Q: The target is Cytolysin Src-1-like from the fish Stegastes partitus, possibly a single domain of it: MGSAESRECVVKITNKSKYTLSRPRVYVYHGYYDAALPPTLSRGDSGQALFKKTAHRATGAVGVFTYELDADCADKDVRKVAVMFSVPFDFNFYENWFAVGVFDKLRNCDHHLYEEMYYYTQSRFVRGSANGERLTHSDDDVNISATMTDTYQPTLVVELS

The starting minibinder has two helices: NKEIIAKLLKAHHKMKDALYERYVEAKEDDDDDDEDAKKEIRELERALQFITRIIRKLQKAQQ

Here is the predicted structure of the unmutated complex.
Amino acid sequence: MGSAESRECVVKITNKSKYTLSRPRVYVYHGYYDAALPPTLSRGDSGQALFKKTAHRATGAVGVFTYELDADCADKDVRKVAVMFSVPFDFNFYENWFAVGVFDKLRNCDHHLYEEMYYYTQSRFVRGSANGERLTHSDDDVNISATMTDTYQPTLVVELS
Amino acid sequence: NKEIIAKLLKAHHKMKDALYERYVEAKEDDDDDDEDAKKEIRELERALQFITRIIRKLQKAQQ
Repeated sequence: MGSAESRECVVKITNKSKYTLSRPRVYVYHGYYDAALPPTLSRGDSGQALFKKTAHRATGAVGVFTYELDADCADKDVRKVAVMFSVPFDFNFYENWFAVGVFDKLRNCDHHLYEEMYYYTQSRFVRGSANGERLTHSDDDVNISATMTDTYQPTLVVELS
Repeated sequence: NKEIIAKLLKAHHKMKDALYERYVEAKEDDDDDDEDAKKEIRELERALQFITRIIRKLQKAQQ
């Protein structure tokens, strides 16, 4: 399928929570955003996105995206979910990493969010290498979990419940 | 001690990223005739391997 030089991250996201996911935001540190996240994901919906390496660079596919949580009746939720992914170019020194968490919705989806989720351990998110184990983070009535395959072109499977 | 481990992890991760940038630059400048450049690449590889092992140990200690 893919070559040893290609890098990409296929994101599959399923919303089993009572919230509608809306207003996606994407920050790409390395690579580019090839196939877009759905603008909304209602309860029960699934969607996909694709992030790819920039050709001829010694960098991979790295970024973070967020969705705001919208409630049906109150519209007073102040949270967003965030997903960070890092598919490196050089697997001699780096490995696939990912993180999932819940932040205040005023938190920008930018380089600072990526750095926080990539470099730090905090209570707002969980991070780890792609070793087959599921990462799960809970914030009150929302659970966000994910797995990531350990390949050059991983699939990052995200579920809200 | 967990706060200290977290600070050490951040510092080592950033140091590793800086070493990797230097390593990529050294490989792009490599010339078959330049023994000093090849020596620098080997030294950078050893440093990257070493810091990666330290990071793994710090990550385990953070659990």

Where does it sit?

A: On an aromatic patch that includes the target's Phe93, Tyr94, Tyr119 and Tyr120. All structures and binding changes here are computed, with no measurement to confirm them. Each design mutates the template, the best binder so far.

Q: The binder's Gln49, in helix 2, grazes the target's Phe93. Does Gln49 to Leu enhance binding?

A: No, predicted binding is essentially unaltered. Leucine packs against Phe93, apparently adding little.

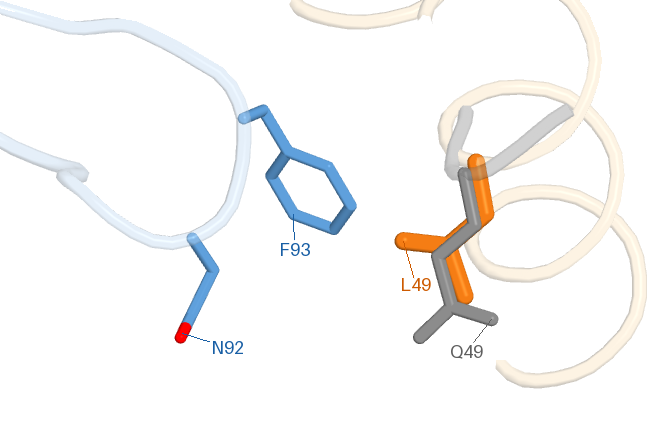
Gln49 to Leu near Asn92 and Phe93, with the old side chain gray, the new orange and target residues blue. The close-ups each come from a single predicted structure, whose polar contacts are dashed; the text counts only contacts that most of the models share.

Q: In helix 1, Tyr20 rests on the target's Asp90, Phe93 and Tyr94. What happens with Tyr20 to Leu?

A: Predicted binding deteriorates, and no reliable pose emerges. Leucine probably cannot replace the broad ring among these aromatics.

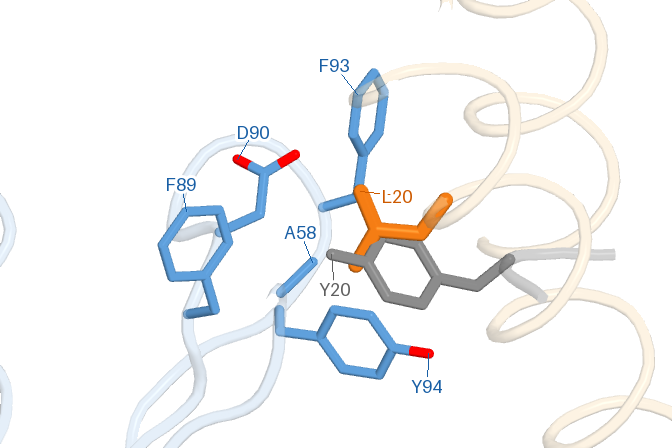
Tyr20 to Leu near the target's Asp90, Phe93 and Tyr94.

Q: Asp17, in helix 1, hydrogen-bonds to the target's Tyr94 and Tyr119. Is Asp17 to Leu tighter, looser or the same?

A: Looser in the prediction, with an uncertain pose. Leucine's side chain cannot hydrogen-bond, which likely matters here.

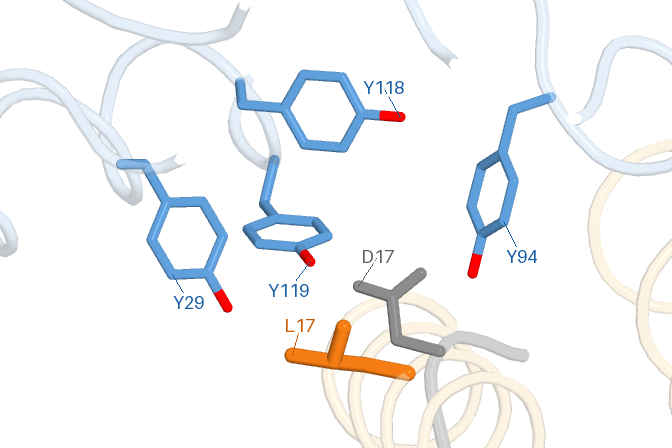
Asp17 to Leu near the target's Tyr94 and Tyr119.

Q: Back at Gln49, which skims the target's Phe93, does Gln49 to Tyr enhance binding?

A: No, it is predicted to be about the same. Tyrosine packs on Phe93 as leucine does, suggesting a tolerant edge position.

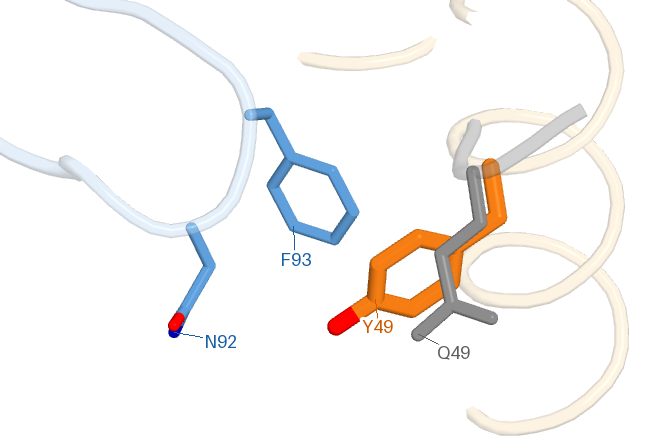
Gln49 to Tyr near the target's Asn92 and Phe93.

Q: Lys10, in helix 1, packs and hydrogen-bonds with the target's Tyr120, while Tyr20 covers Asp90, Phe93 and Tyr94. What about Lys10 to Ile with Tyr20 to Ile?

A: Binding is expected to deteriorate, and the pose is unreliable. Both changes remove polar groups, but their effects cannot be separated.

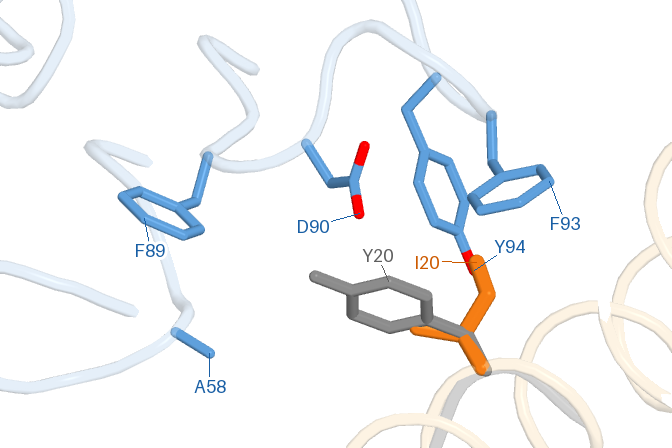
Tyr20 to Ile, overlaid on the earlier pose, near the target's Asp90, Phe93 and Tyr94.

Q: Lys16, in helix 1, lies against the target's Phe93 and Tyr94, hydrogen-bonding to Phe93's backbone. Thr52, in helix 2, brushes Phe93. Your verdict on Lys16 to Leu with Thr52 to Ser?

A: Far tighter, as modelled, and this becomes the template. Leu16 packs on Tyr94 with a backbone hydrogen bond, and Ser52 bonds to Phe93's backbone. The binder's Leu9 and Lys10 now meet Tyr119, and Lys10 trades Tyr120 for a salt bridge with Glu115. The binder's Asp17 loses its Tyr119 bond, and its Tyr23 leaves Phe93. The pair may seat the helices better, though neither mutation earns the credit alone.

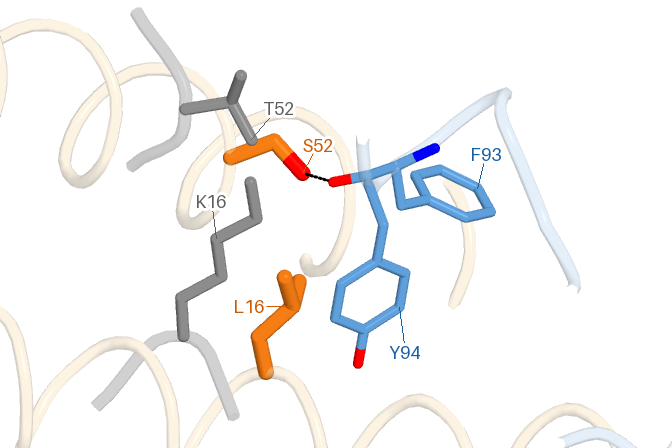
Lys16 to Leu and Thr52 to Ser beside the target's Phe93 and Tyr94.

Q: Leu48, in helix 2, packs against the target's Phe93. Is binding enhanced by Leu48 to Val?

A: No, predicted binding is diminished. Valine still touches Phe93 but, being shorter, probably covers it less well.

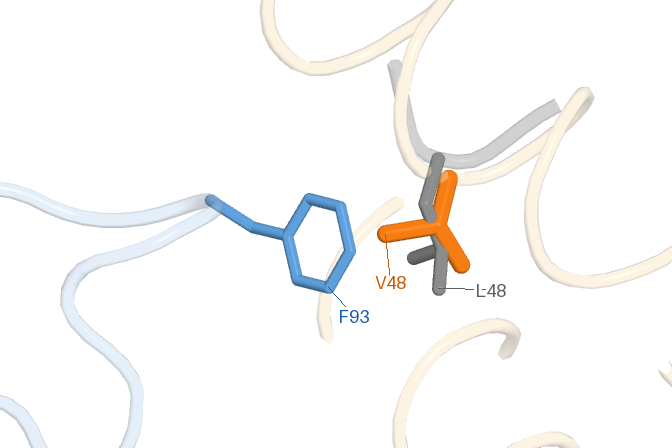
Leu48 to Val beside the target's Phe93.

Q: Glu45, also in helix 2, hardly reaches the target's Phe93. What does Glu45 to Arg do?

A: Predicted binding improves, making this the template. Arginine packs on Phe93, plausibly because its long, flat-ended cationic side chain suits an aromatic ring.

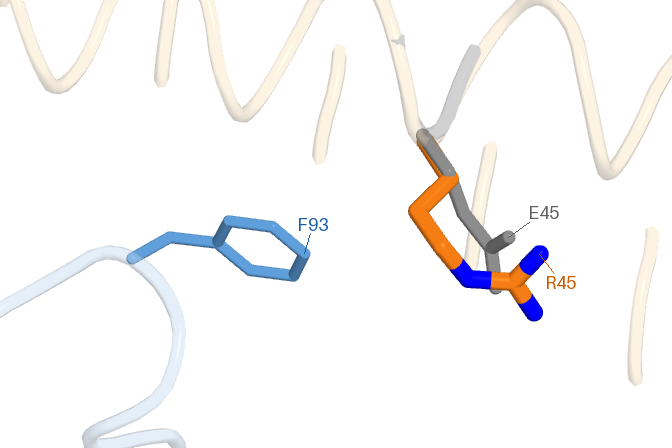
Glu45 to Arg beside the target's Phe93.

Q: In helix 1, Leu9 touches the target's Tyr119. His13 packs on Tyr94, Tyr118 and Tyr119, hydrogen-bonding to the latter two. How does Leu9 to Ile with His13 to Gln compare?

A: Looser, by prediction. Both new residues touch Tyr119, but position 13 loses its other contacts and the binder's Tyr20 leaves the target's Phe89. The lost histidine network is a possible cause, though two residues change together.

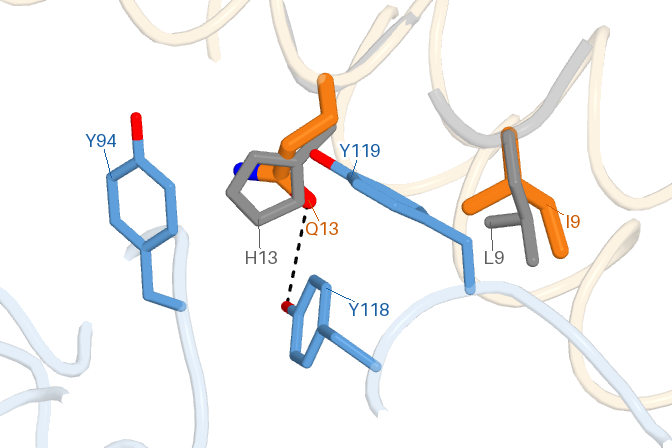
Leu9 to Ile and His13 to Gln near the target's Tyr94, Tyr118 and Tyr119.

Q: Lys10 pairs with the target's Glu115 and leans on Tyr119. Does Lys10 to Tyr enhance binding?

A: No, predicted binding is greatly diminished. Tyrosine packs on Tyr119 and Tyr120, but the salt bridge disappears, and the binder's Lys2, Ala6 and His13 lose contacts. Gains elsewhere apparently cannot make up for the missing charge.

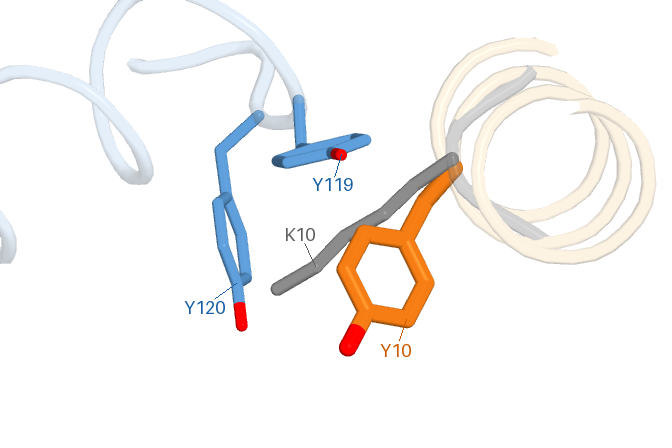
Lys10 to Tyr near the target's Tyr119 and Tyr120, with the old binder overlaid on the new pose.

Q: Leu9 sits against the target's Tyr119. What happens with Leu9 to Ile alone?

A: Predicted binding stays level. The similarly sized isoleucine keeps that contact, which points to His13 to Gln as the costly half of the earlier pair.

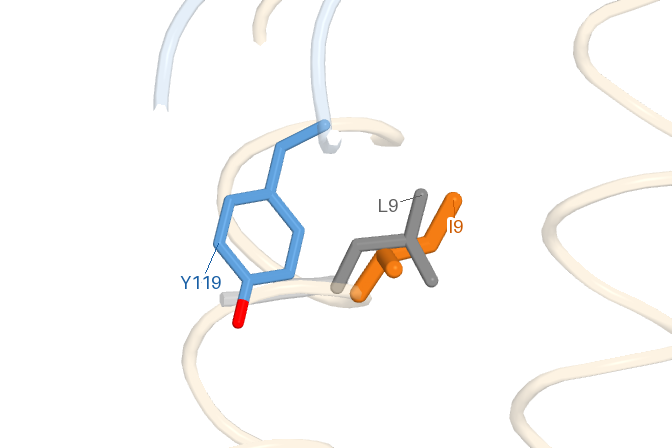
Leu9 to Ile beside the target's Tyr119.

Q: Gln59, in helix 2, packs on the target's Trp97. Is Gln59 to Arg tighter, looser or the same?

A: Tighter in the model, so it becomes the template. Arginine keeps Trp97 and adds a hydrogen bond to Tyr118's backbone, seemingly outweighing the like charge of the target's nearby Arg127.

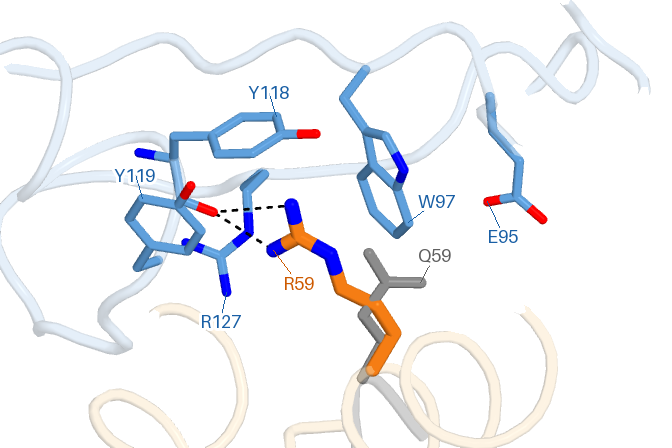
Gln59 to Arg near the target's Trp97, Tyr118 and Arg127.

Q: Again at Leu9, against the target's Tyr119, does Leu9 to Phe enhance binding?

A: No, predicted binding drops sharply. The pose shifts, and phenylalanine only grazes Tyr118, Tyr119 and Arg127. The binder's His13 and Asp17 each lose a hydrogen bond, and Lys2 leaves the target's Thr121. The ring is probably too bulky.

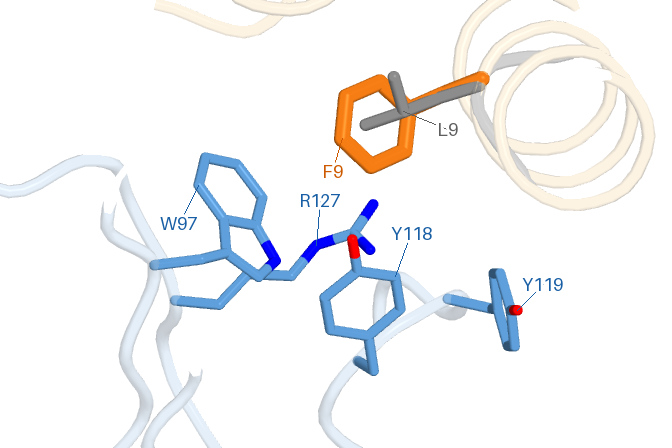
Leu9 to Phe near the target's Tyr118, Tyr119 and Arg127, with the old binder overlaid on the new pose.

Q: Tyr20 now spans the target's Phe89, Asp90, Phe93 and Tyr94, hydrogen-bonding to Asp90, and Leu48 touches Phe93. What follows from Tyr20 to Lys with Leu48 to Phe?

A: Predicted binding deteriorates greatly, without a dependable pose. Losing the tyrosine ring, crowding Phe93, or both could be responsible.

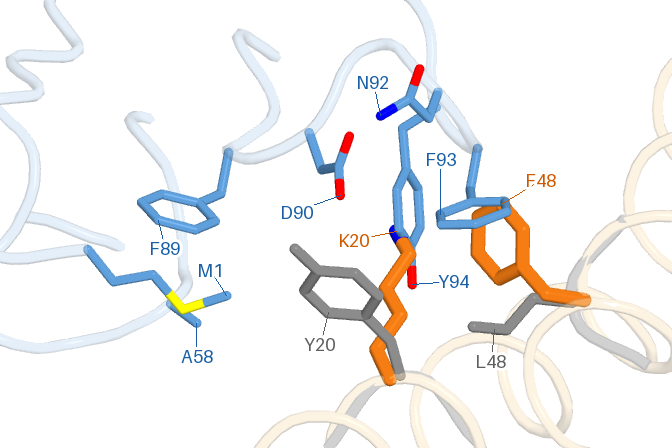
Tyr20 to Lys and Leu48 to Phe, overlaid on the earlier pose, near the target's Asp90, Phe93 and Tyr94.

Q: Ala6, in helix 1, rests on the target's Tyr120. Your verdict on Ala6 to Leu?

A: Much looser, as computed, with no trustworthy pose. There may be room for only a small side chain.

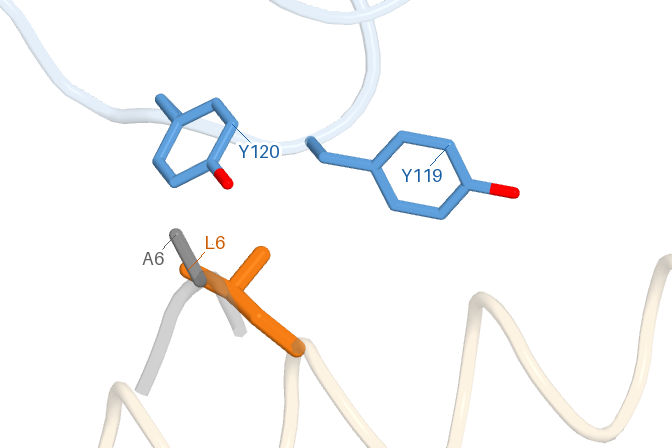
Ala6 to Leu near the target's Tyr119 and Tyr120.

Q: Neighboring Lys7 just brushes the target's Tyr120. Is binding enhanced by Lys7 to Arg?

A: No, the prediction is essentially unaltered. Arginine keeps the charge and the glancing contact, so this position looks peripheral.

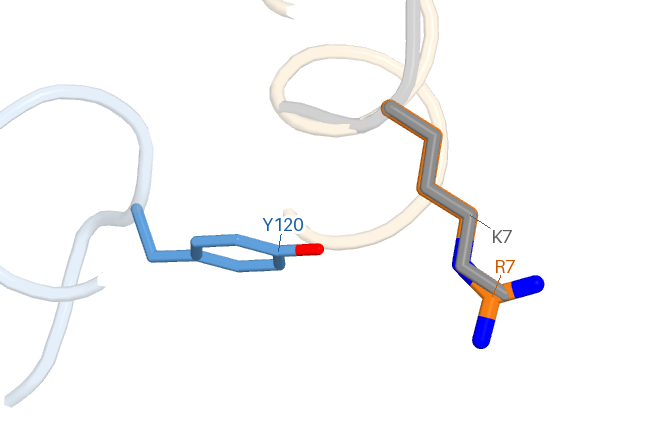
Lys7 to Arg beside the target's Tyr120.

Q: Ser52 touches the target's Phe93 and hydrogen-bonds to its backbone. What happens with Ser52 to Ala?

A: Binding is expected to stay level. Alanine keeps the packing without the hydrogen bond, so that bond seems dispensable.

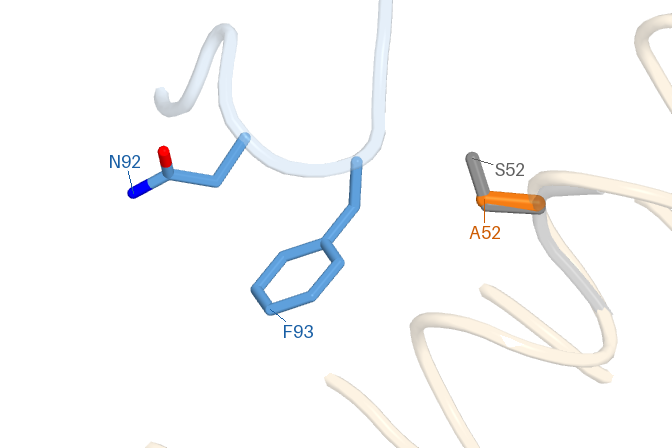
Ser52 to Ala near the target's Asn92 and Phe93.

Q: Lys10 still meets the target's Glu115 and Tyr119. Is Lys10 to Trp tighter, looser or the same?

A: Far looser, the model predicts. Tryptophan touches Tyr119, but the Glu115 salt bridge goes, and the binder's His13 and Asp17 each lose a hydrogen bond. The binder's Arg59 gains a salt bridge with Glu95, apparently too little. As with tyrosine, a neutral ring seems a poor substitute for lysine.

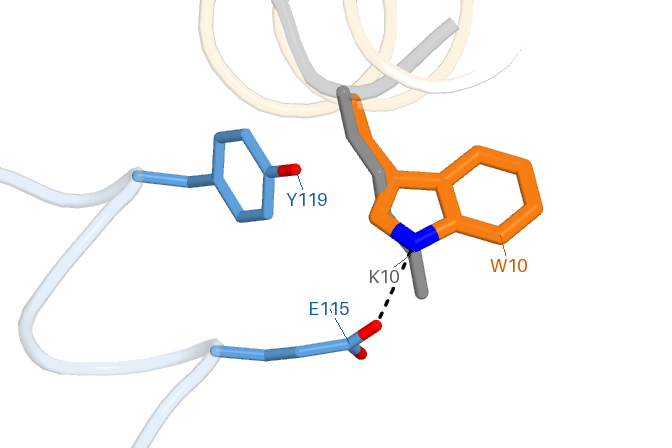
Lys10 to Trp near the target's Glu115 and Tyr119.

Q: Tyr20 bonds to the target's Asp90 amid Phe89, Phe93 and Tyr94. Does Tyr20 to Arg enhance binding?

A: No, predicted binding is greatly diminished and the pose is uncertain. Arginine could in principle pair with Asp90, but like the other replacements it lacks the ring this spot appears to need.

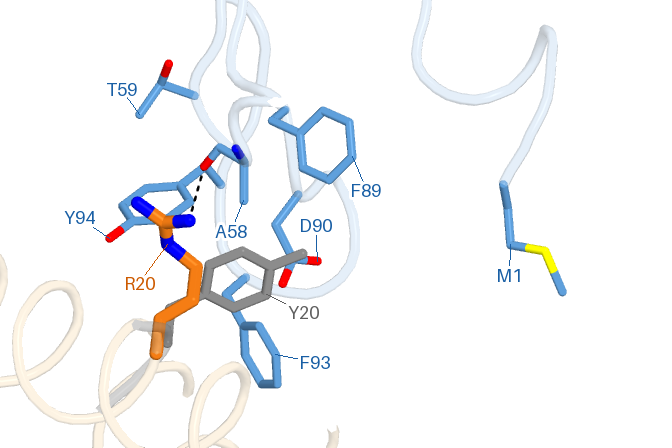
Tyr20 to Arg near the target's Phe89, Asp90, Phe93 and Tyr94.

Q: Which design is best overall?

A: The one carrying Lys16 to Leu, Thr52 to Ser, Glu45 to Arg and Gln59 to Arg. It has a confidently modelled interface and is predicted to bind far better than the start: NKEIIAKLLKAHHKMLDALYERYVEAKEDDDDDDEDAKKEIRELRRALQFISRIIRKLRKAQQ

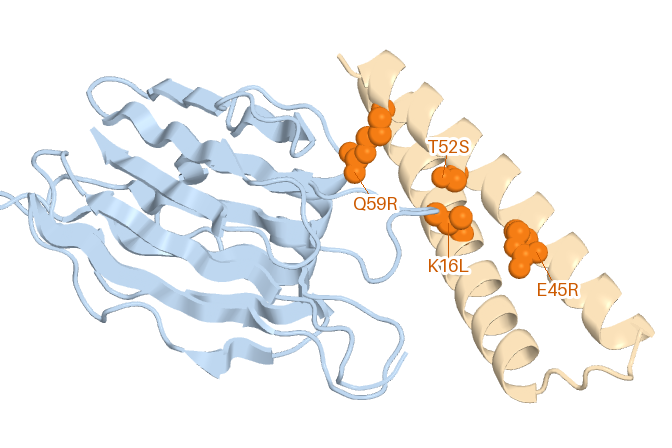
The final complex, with the target pale blue, the binder pale orange and the changed side chains as orange spheres.

Q: What does this target want from a binder?

A: On helix 1, the predictions favor a small Ala6 against the target's Tyr120, leucine or isoleucine at 9 against Tyr119, and a positive Lys10 for Glu115. They favor the binder's His13 and Asp17 hydrogen-bonding among the target's tyrosines, and its Tyr20 spanning Phe89, Asp90, Phe93 and Tyr94.

Around the target's Phe93, they favor Leu48, and Leu16 combined with serine or alanine at 52. Arginine is preferred at 59, reaching Trp97 and Tyr118's backbone, and at 45, although that residue is not among the final model's contacts. Binder positions 7 and 49 tolerate the changes tried.

The predictions argue against extra bulk at 6, rings at 9 or 10, a shorter side chain at 48, and giving up His13, Asp17 or Tyr20. Even on this aromatic surface, fit and well-placed polar groups seem to count for more than added hydrophobic bulk.